# A nanobody against a CdiI immunity protein domain

The nanobody covered a mostly helical surface, with exposed aromatic side chains among acidic ones, on a CdiI immunity protein domain-containing protein from Actinomycetes. All structures and binding outcomes here were predicted by a computer model, not measured.

Target: MISEGLQDFLTSYCGADEDMAETRRIMQGEAGAYFAPWLKPELDAAIADQSVSPEQARYLMSRRFGNAEEVAEWLAGLRREWFG

Starting nanobody: QVQLQESGGGLVQAGGSLRLSCAASAAIFDFQLMGWYRQAPGKERAAAAAAFGNGLIYAADSVKGRFTISRDNAKNTVYLQMNSLKPEDTAVYYCAALRRRGDKYFYWGQGTQVTVSS

Here is the predicted structure of the unmutated complex.
């Protein structure tokens, strides 16, 4: 089960109605110093454990995926863009 | 537009304390993140401490145990309690905030000077 902090982040910054280029700019900019220490390890765990289900992704972000592996792959792409 | 106004800076001797305030023109629970950066003379601006809307707290290693963030929702104000101040804490302290929803621009205050004499 992912943390409430990660759930809130996905809803606020990664929802289907959000501009993901702006989210990338935020994570790669000065604000990223505040996010990276907690967000990076939580994303790594969620990716490795495939702990975000398609149902959670739809609930939190209004995004549709076929299975948990697809969610994890999408998150891995973001993590790579933001943190390398 | 969000406006942030810092106050509470000043001159203090090493070992002393100060409390900074950051008043926001919008309710502070509307922010995903609200906190302080600081810029020492000749250095780049660096993150010092922040509170996330979800309750998480960030503090740089150099200030852990000495700086504490708190908030007063009724006054739309976030506080930074700075204890055991050291000369290396001398800097301009900037309040910064990131909205939970809407535009995702990082808002900045104008800064307040903190000077810690040895």

Numbering runs sequentially along each chain, not by an antibody scheme. The target's Tyr13, Tyr34, Phe35 and Trp38 met the binder's CDR loops, and Tyr34 also met its framework. Target Asp8, Glu18 and Glu30 formed salt bridges with binder Arg100, Lys104 and Arg45, respectively.

At each step, a script made replacements in the incumbent, the best design so far, and the variant was compared with it.

## 1. G35Y, Y58P and R101A

Predicted binding was weaker with G35Y in CDR1, Y58P in CDR2 and R101A in CDR3. Binder Tyr58 had rested against target Tyr34 and Pro37, while Gly35 only grazed target Tyr34, and Arg101 target Thr11. The variant had no reliable pose, leaving the cause open, and the starting design stayed.

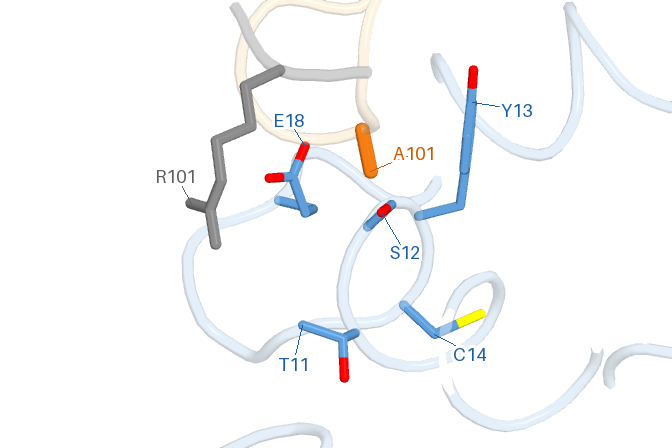
R101A, overlaid on the earlier pose near target Thr11 and Tyr13, with the old side chain gray, the new one orange and target residues blue. Here and below, any dashes link polar atoms that lie close in one sampled model; only those that persist from model to model count as bonds in the text.

## 2. N54P and F106Y

N54P in CDR2 and F106Y in CDR3 also weakened predicted binding and were dropped. Binder Asn54 had touched target Gly5, and Phe106 had lain against target Glu30, Ala31 and Tyr34. Proline restricts a loop and tyrosine adds a polar hydroxyl, but without a trustworthy pose neither could be blamed.

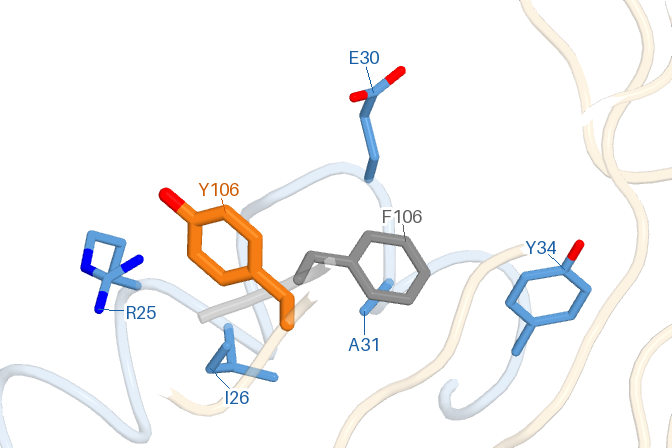
F106Y, overlaid on the earlier pose beside target Glu30, Ala31 and Tyr34.

## 3. N54F and L56R

With N54F and L56R, both in CDR2, predicted binding was stronger, giving a new incumbent. Position 54 traded target Gly5 for contact with Glu4 and Asp8. Binder Arg56 kept leucine's contact with target Trp38 and added a salt bridge to Glu42. Arginine's long stem and charged tip plausibly suited that pair, although the credit could not be divided between the replacements.

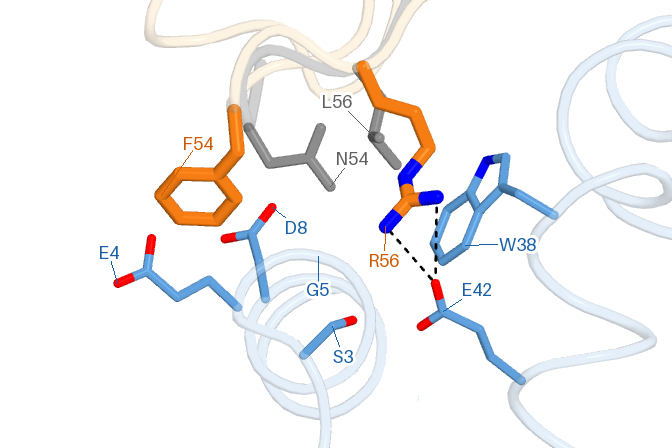
N54F and L56R with target Glu4, Asp8, Trp38 and Glu42.

## 4. F52H

F52H in CDR2 made predicted binding far weaker and was rejected. Binder Phe52 had nestled among target Tyr34, Phe35 and Trp38. Histidine is smaller and more polar, so it may have served that cluster poorly here, but no dependable pose emerged to show it.

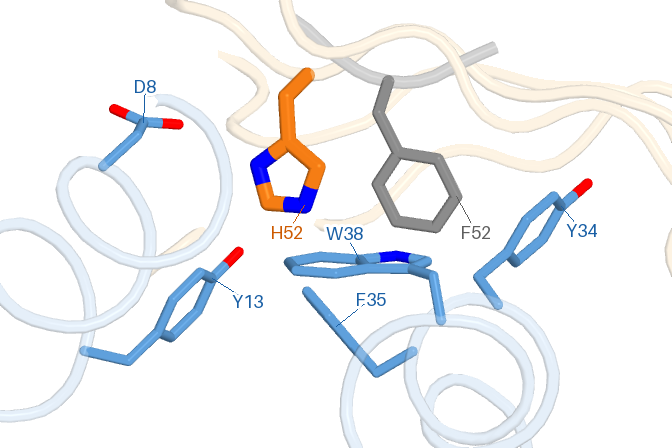
F52H beside target Tyr34, Phe35 and Trp38.

## 5. Q32I

Q32I in CDR1 strengthened predicted binding and joined the incumbent. Both side chains touched target Tyr13 and Phe35. The gain presumably came from setting a hydrocarbon, in place of a polar amide, against those rings.

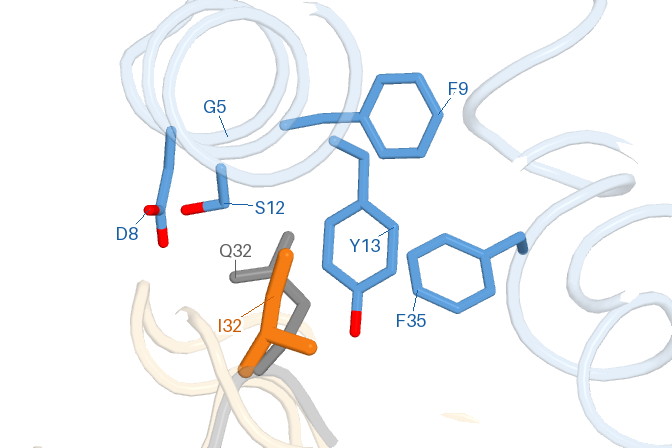
Q32I near target Tyr13 and Phe35.

## 6. F52H

Tried alongside Ile32, F52H again left predicted binding far weaker and was discarded. Binder His52 touched and hydrogen-bonded to target Trp38 but lost phenylalanine's contacts with Tyr34 and Phe35. The bond apparently did not repay that loss.

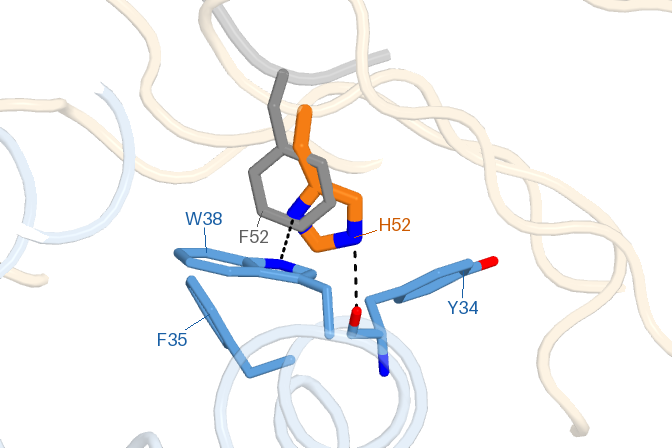
F52H with target Tyr34, Phe35 and Trp38.

## 7. R56K and Y58W

The CDR2 pair R56K and Y58W gave weaker predicted binding, so the incumbent held. Binder Lys56 still reached target Trp38 and Glu42, and Trp58 still met target Tyr34 and Pro37. Contacts were even gained elsewhere, so they did not explain the decline.

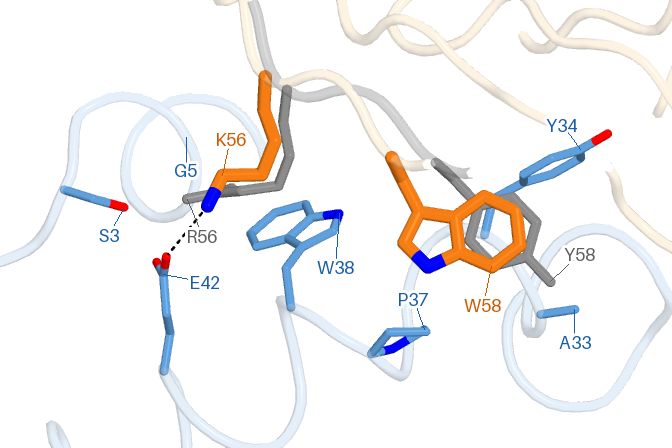
R56K and Y58W near target Tyr34, Pro37, Trp38 and Glu42.

## 8. I32F, F54L and Y105E

Predicted binding was far weaker after I32F, F54L and Y105E, one in each CDR, and none was kept. Binder Ile32 had contacted target Tyr13 and Phe35, and Phe54, in the incumbent's current model, target Gly5, Asp8 and Trp38. Binder Tyr105 had only brushed target Arg25. Crowding at 32 or added negative charge near an acidic surface might have hurt, but the pose was too uncertain to tell.

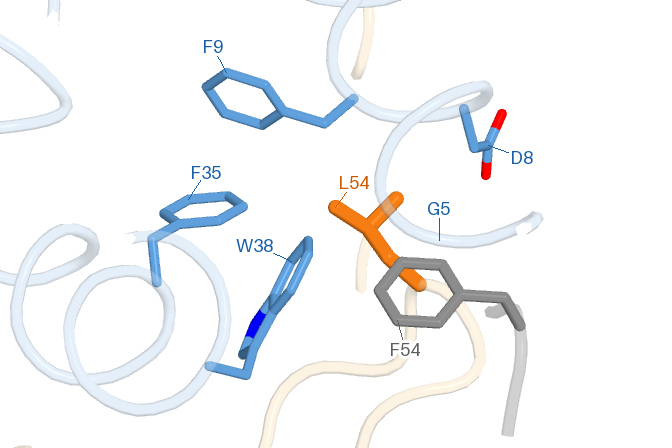
F54L near target Gly5, Asp8 and Trp38.

## 9. L33Y, R56G and Y58G

L33Y in CDR1, with R56G and Y58G in CDR2, was set aside with much weaker predicted binding. The glycines removed side chains that had met target Tyr34, Pro37, Trp38 and Glu42, while binder position 33 grew bulkier beside target Tyr34. Any of these could have mattered, and the model found no convincing pose.

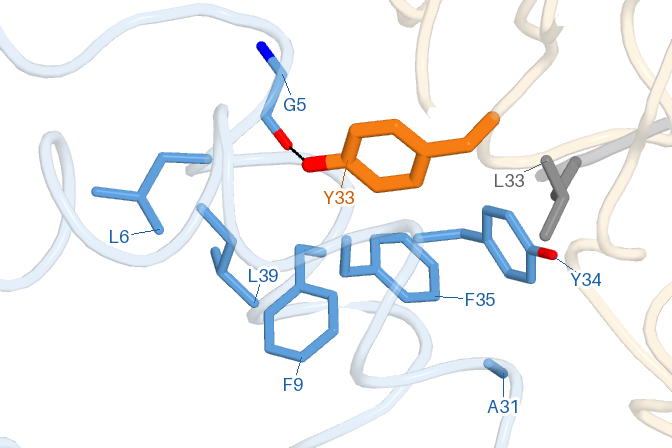
L33Y near target Ala31, Tyr34 and Phe35.

## 10. F52S

F52S in CDR2 sharply weakened predicted binding, and the incumbent remained. Binder Ser52 made no consistent contact with the target, and nearby Phe54 lost target Gly5 and Trp38. Serine was probably too small to span the Tyr34, Phe35 and Trp38 cluster.

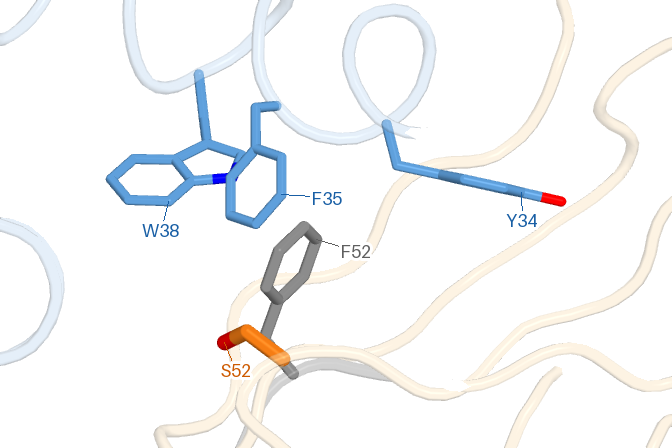
F52S facing target Tyr34, Phe35 and Trp38.

## 11. K104T

Under K104T in CDR3, predicted binding was weaker, so lysine stayed. Binder Lys104 had stretched across target Tyr13 and Ile26 and formed a salt bridge with Glu18. Threonine touched only target Glu22, suggesting that length, positive charge or both mattered.

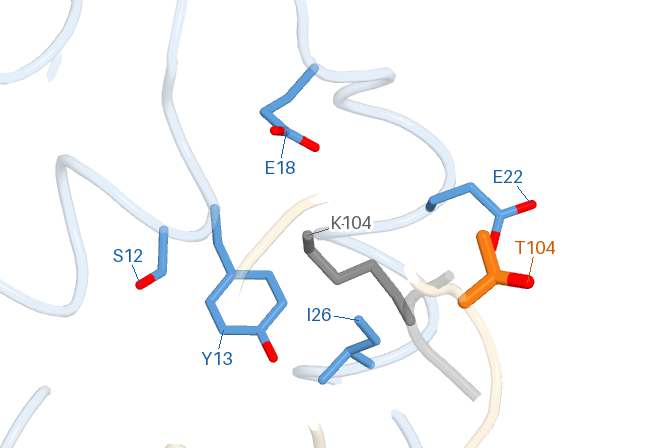
K104T among target Tyr13, Glu18, Glu22 and Ile26.

## 12. R100Q, K104R and Y105G

Together, R100Q, K104R and Y105G in CDR3 made predicted binding far weaker and were dropped. Binder position 100 exchanged its salt bridge to target Asp8 for a hydrogen bond to Ser12. Binder Arg104 kept lysine's contacts and added hydrogen bonds to target Thr23 and the Ser12 backbone, while Gly105 gave up a marginal contact. The lost salt bridge was a plausible cause, though it was never isolated.

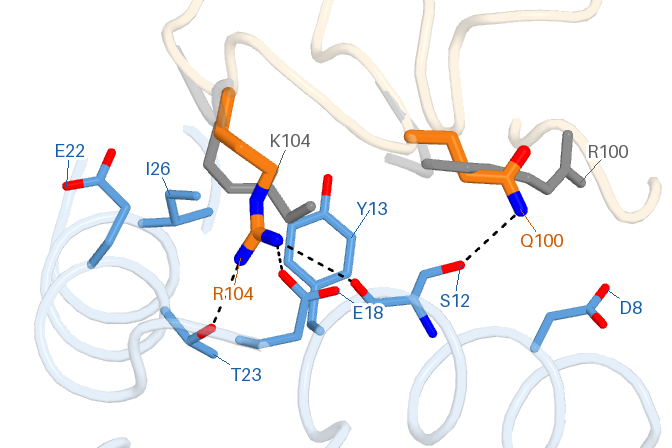
R100Q and K104R with target Asp8, Ser12, Glu18 and Thr23.

## 13. L33I, F54V and Y105R

L33I, F54V and Y105R, one per CDR, left predicted binding essentially unchanged and were not adopted. Binder Ile33 still met target Tyr34. Val54 touched target Glu4 and Asp8 instead of Gly5, Asp8 and Trp38, and position 105 stayed peripheral. A ring at 54 seemed dispensable, unless opposing effects cancelled.

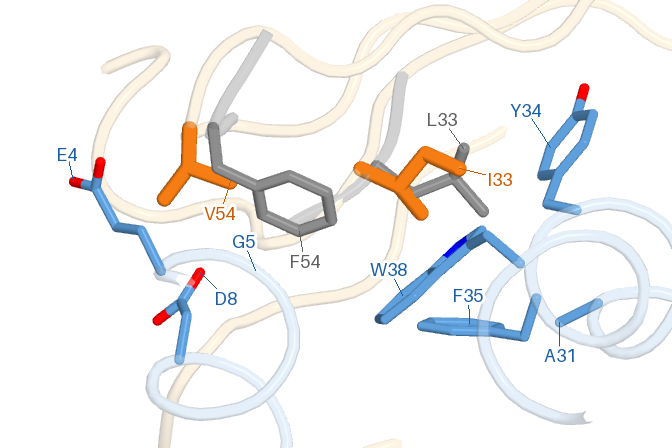
L33I and F54V near target Glu4, Asp8 and Tyr34.

## 14. F106L

Predicted binding grew stronger with F106L in CDR3, which became the incumbent. Binder Phe106 had touched target Glu30 and Ala31, whereas leucine in this model touched only Ala31. Binder Lys104 lost target Ile26, but Ala49 gained a backbone hydrogen bond with target Tyr34. The smaller side chain may have let the framework settle more comfortably.

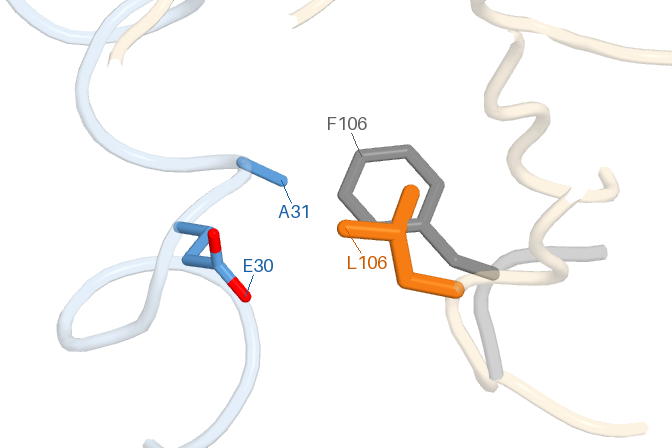
F106L beside target Glu30 and Ala31.

## 15. F52H, Y58T and Y105R

F52H and Y58T in CDR2, with Y105R in CDR3, produced stronger predicted binding, and all were carried forward. This time binder His52 retained target Tyr34, Phe35 and Trp38, and hydrogen-bonded to Trp38 and the Tyr34 backbone. Binder Thr58 only skimmed the target, as did Arg105. Elsewhere, binder Ile32 shifted from target Phe35 to Asp8 and Phe9, and Leu33 picked up Phe35.

Histidine alone had twice lowered predicted binding, so its setting seemed to matter. Shrinking position 58 may have let it seat properly, but Arg105 or the earlier F106L could also have contributed.

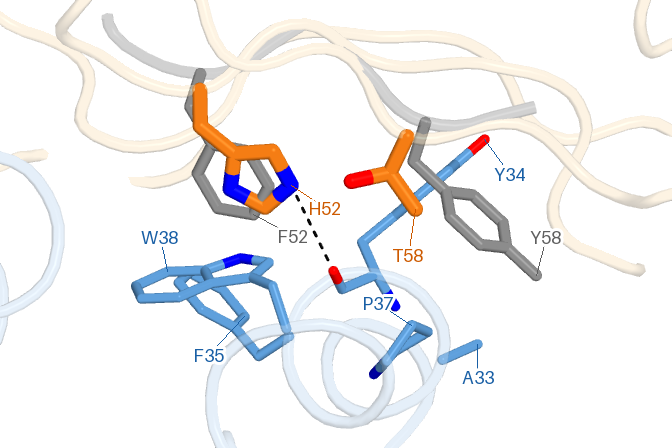
F52H and Y58T with target Tyr34, Phe35, Pro37 and Trp38.

## 16. F54H and K104F

F54H in CDR2 and K104F in CDR3 yielded far weaker predicted binding, and the incumbent stood. Binder position 54 kept target Asp8 but lost Glu4. Binder Phe104 met target Glu22 and Ile26, abandoning Tyr13 and the Glu18 salt bridge. That echoed K104T, although His54 may have shared responsibility.

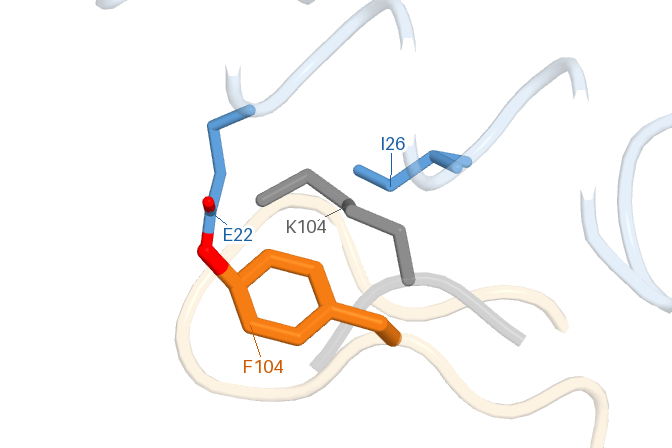
K104F near target Glu22 and Ile26, with the old binder overlaid on the new pose.

## 17. I32L and L106T

With I32L in CDR1 and L106T in CDR3, predicted binding was much weaker, and neither was retained. Binder Leu32 kept target Phe9 and Tyr13 and swapped Asp8 for Phe35. Binder Thr106 lost target Glu30 and Ala31, both contacted by leucine in the incumbent's latest model, and merely grazed Ile26. The short, polar threonine looked the likelier cause, but was not tested alone.

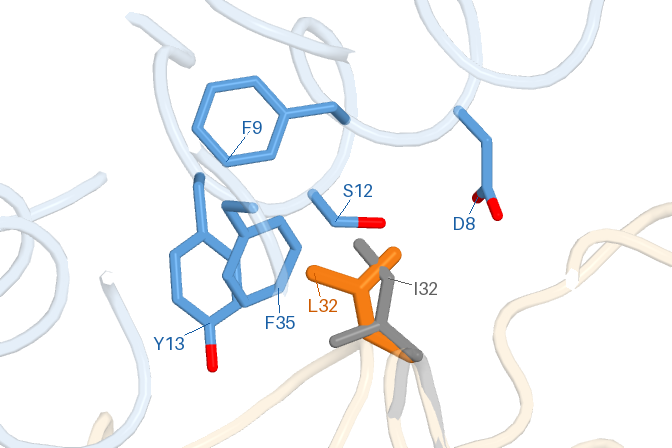
I32L near target Asp8, Phe9, Tyr13 and Phe35.

## What this target wants from a binder

The best design came from step 15 and carried Q32I, F52H, N54F, L56R, Y58T, Y105R and F106L. Its predicted binding was far stronger than the starting design's, with a confidently modelled interface.

Final nanobody: QVQLQESGGGLVQAGGSLRLSCAASAAIFDFILMGWYRQAPGKERAAAAAAHGFGRITAADSVKGRFTISRDNAKNTVYLQMNSLKPEDTAVYYCAALRRRGDKRLYWGQGTQVTVSS

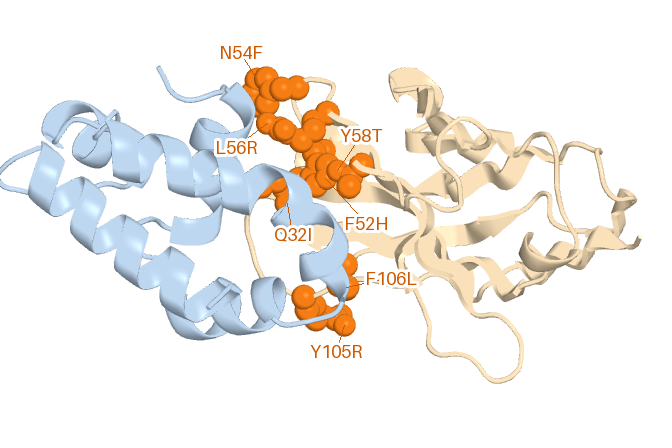
The final complex, with the target pale blue, the binder pale orange and side chains changed from the start as orange spheres.

The predictions favored a ring at binder position 52 that engaged target Tyr34, Phe35 and Trp38 together: phenylalanine, or histidine in the setting that included Thr58, Arg105 and Leu106. They favored isoleucine at 32 against target Phe9 and Tyr13, and leucine at 106 over target Glu30 and Ala31. Position 54 appeared to accept phenylalanine or valine.

Around that core, the predictions favored long, positive side chains, with binder Arg56 reaching target Glu42, Arg100 reaching Asp8 and Lys104 reaching Glu18. The framework's hold on target Tyr34 and Glu30, including binder Tyr37 and Arg45, persisted in the final model, though those residues were never varied.

The clearest things to avoid, by these predictions, were serine at 52, histidine there without its supporting changes, and threonine at 104. Removing the charge at 56 or 100, or placing threonine at 106, also looked unfavorable, but only on the evidence of combined replacements.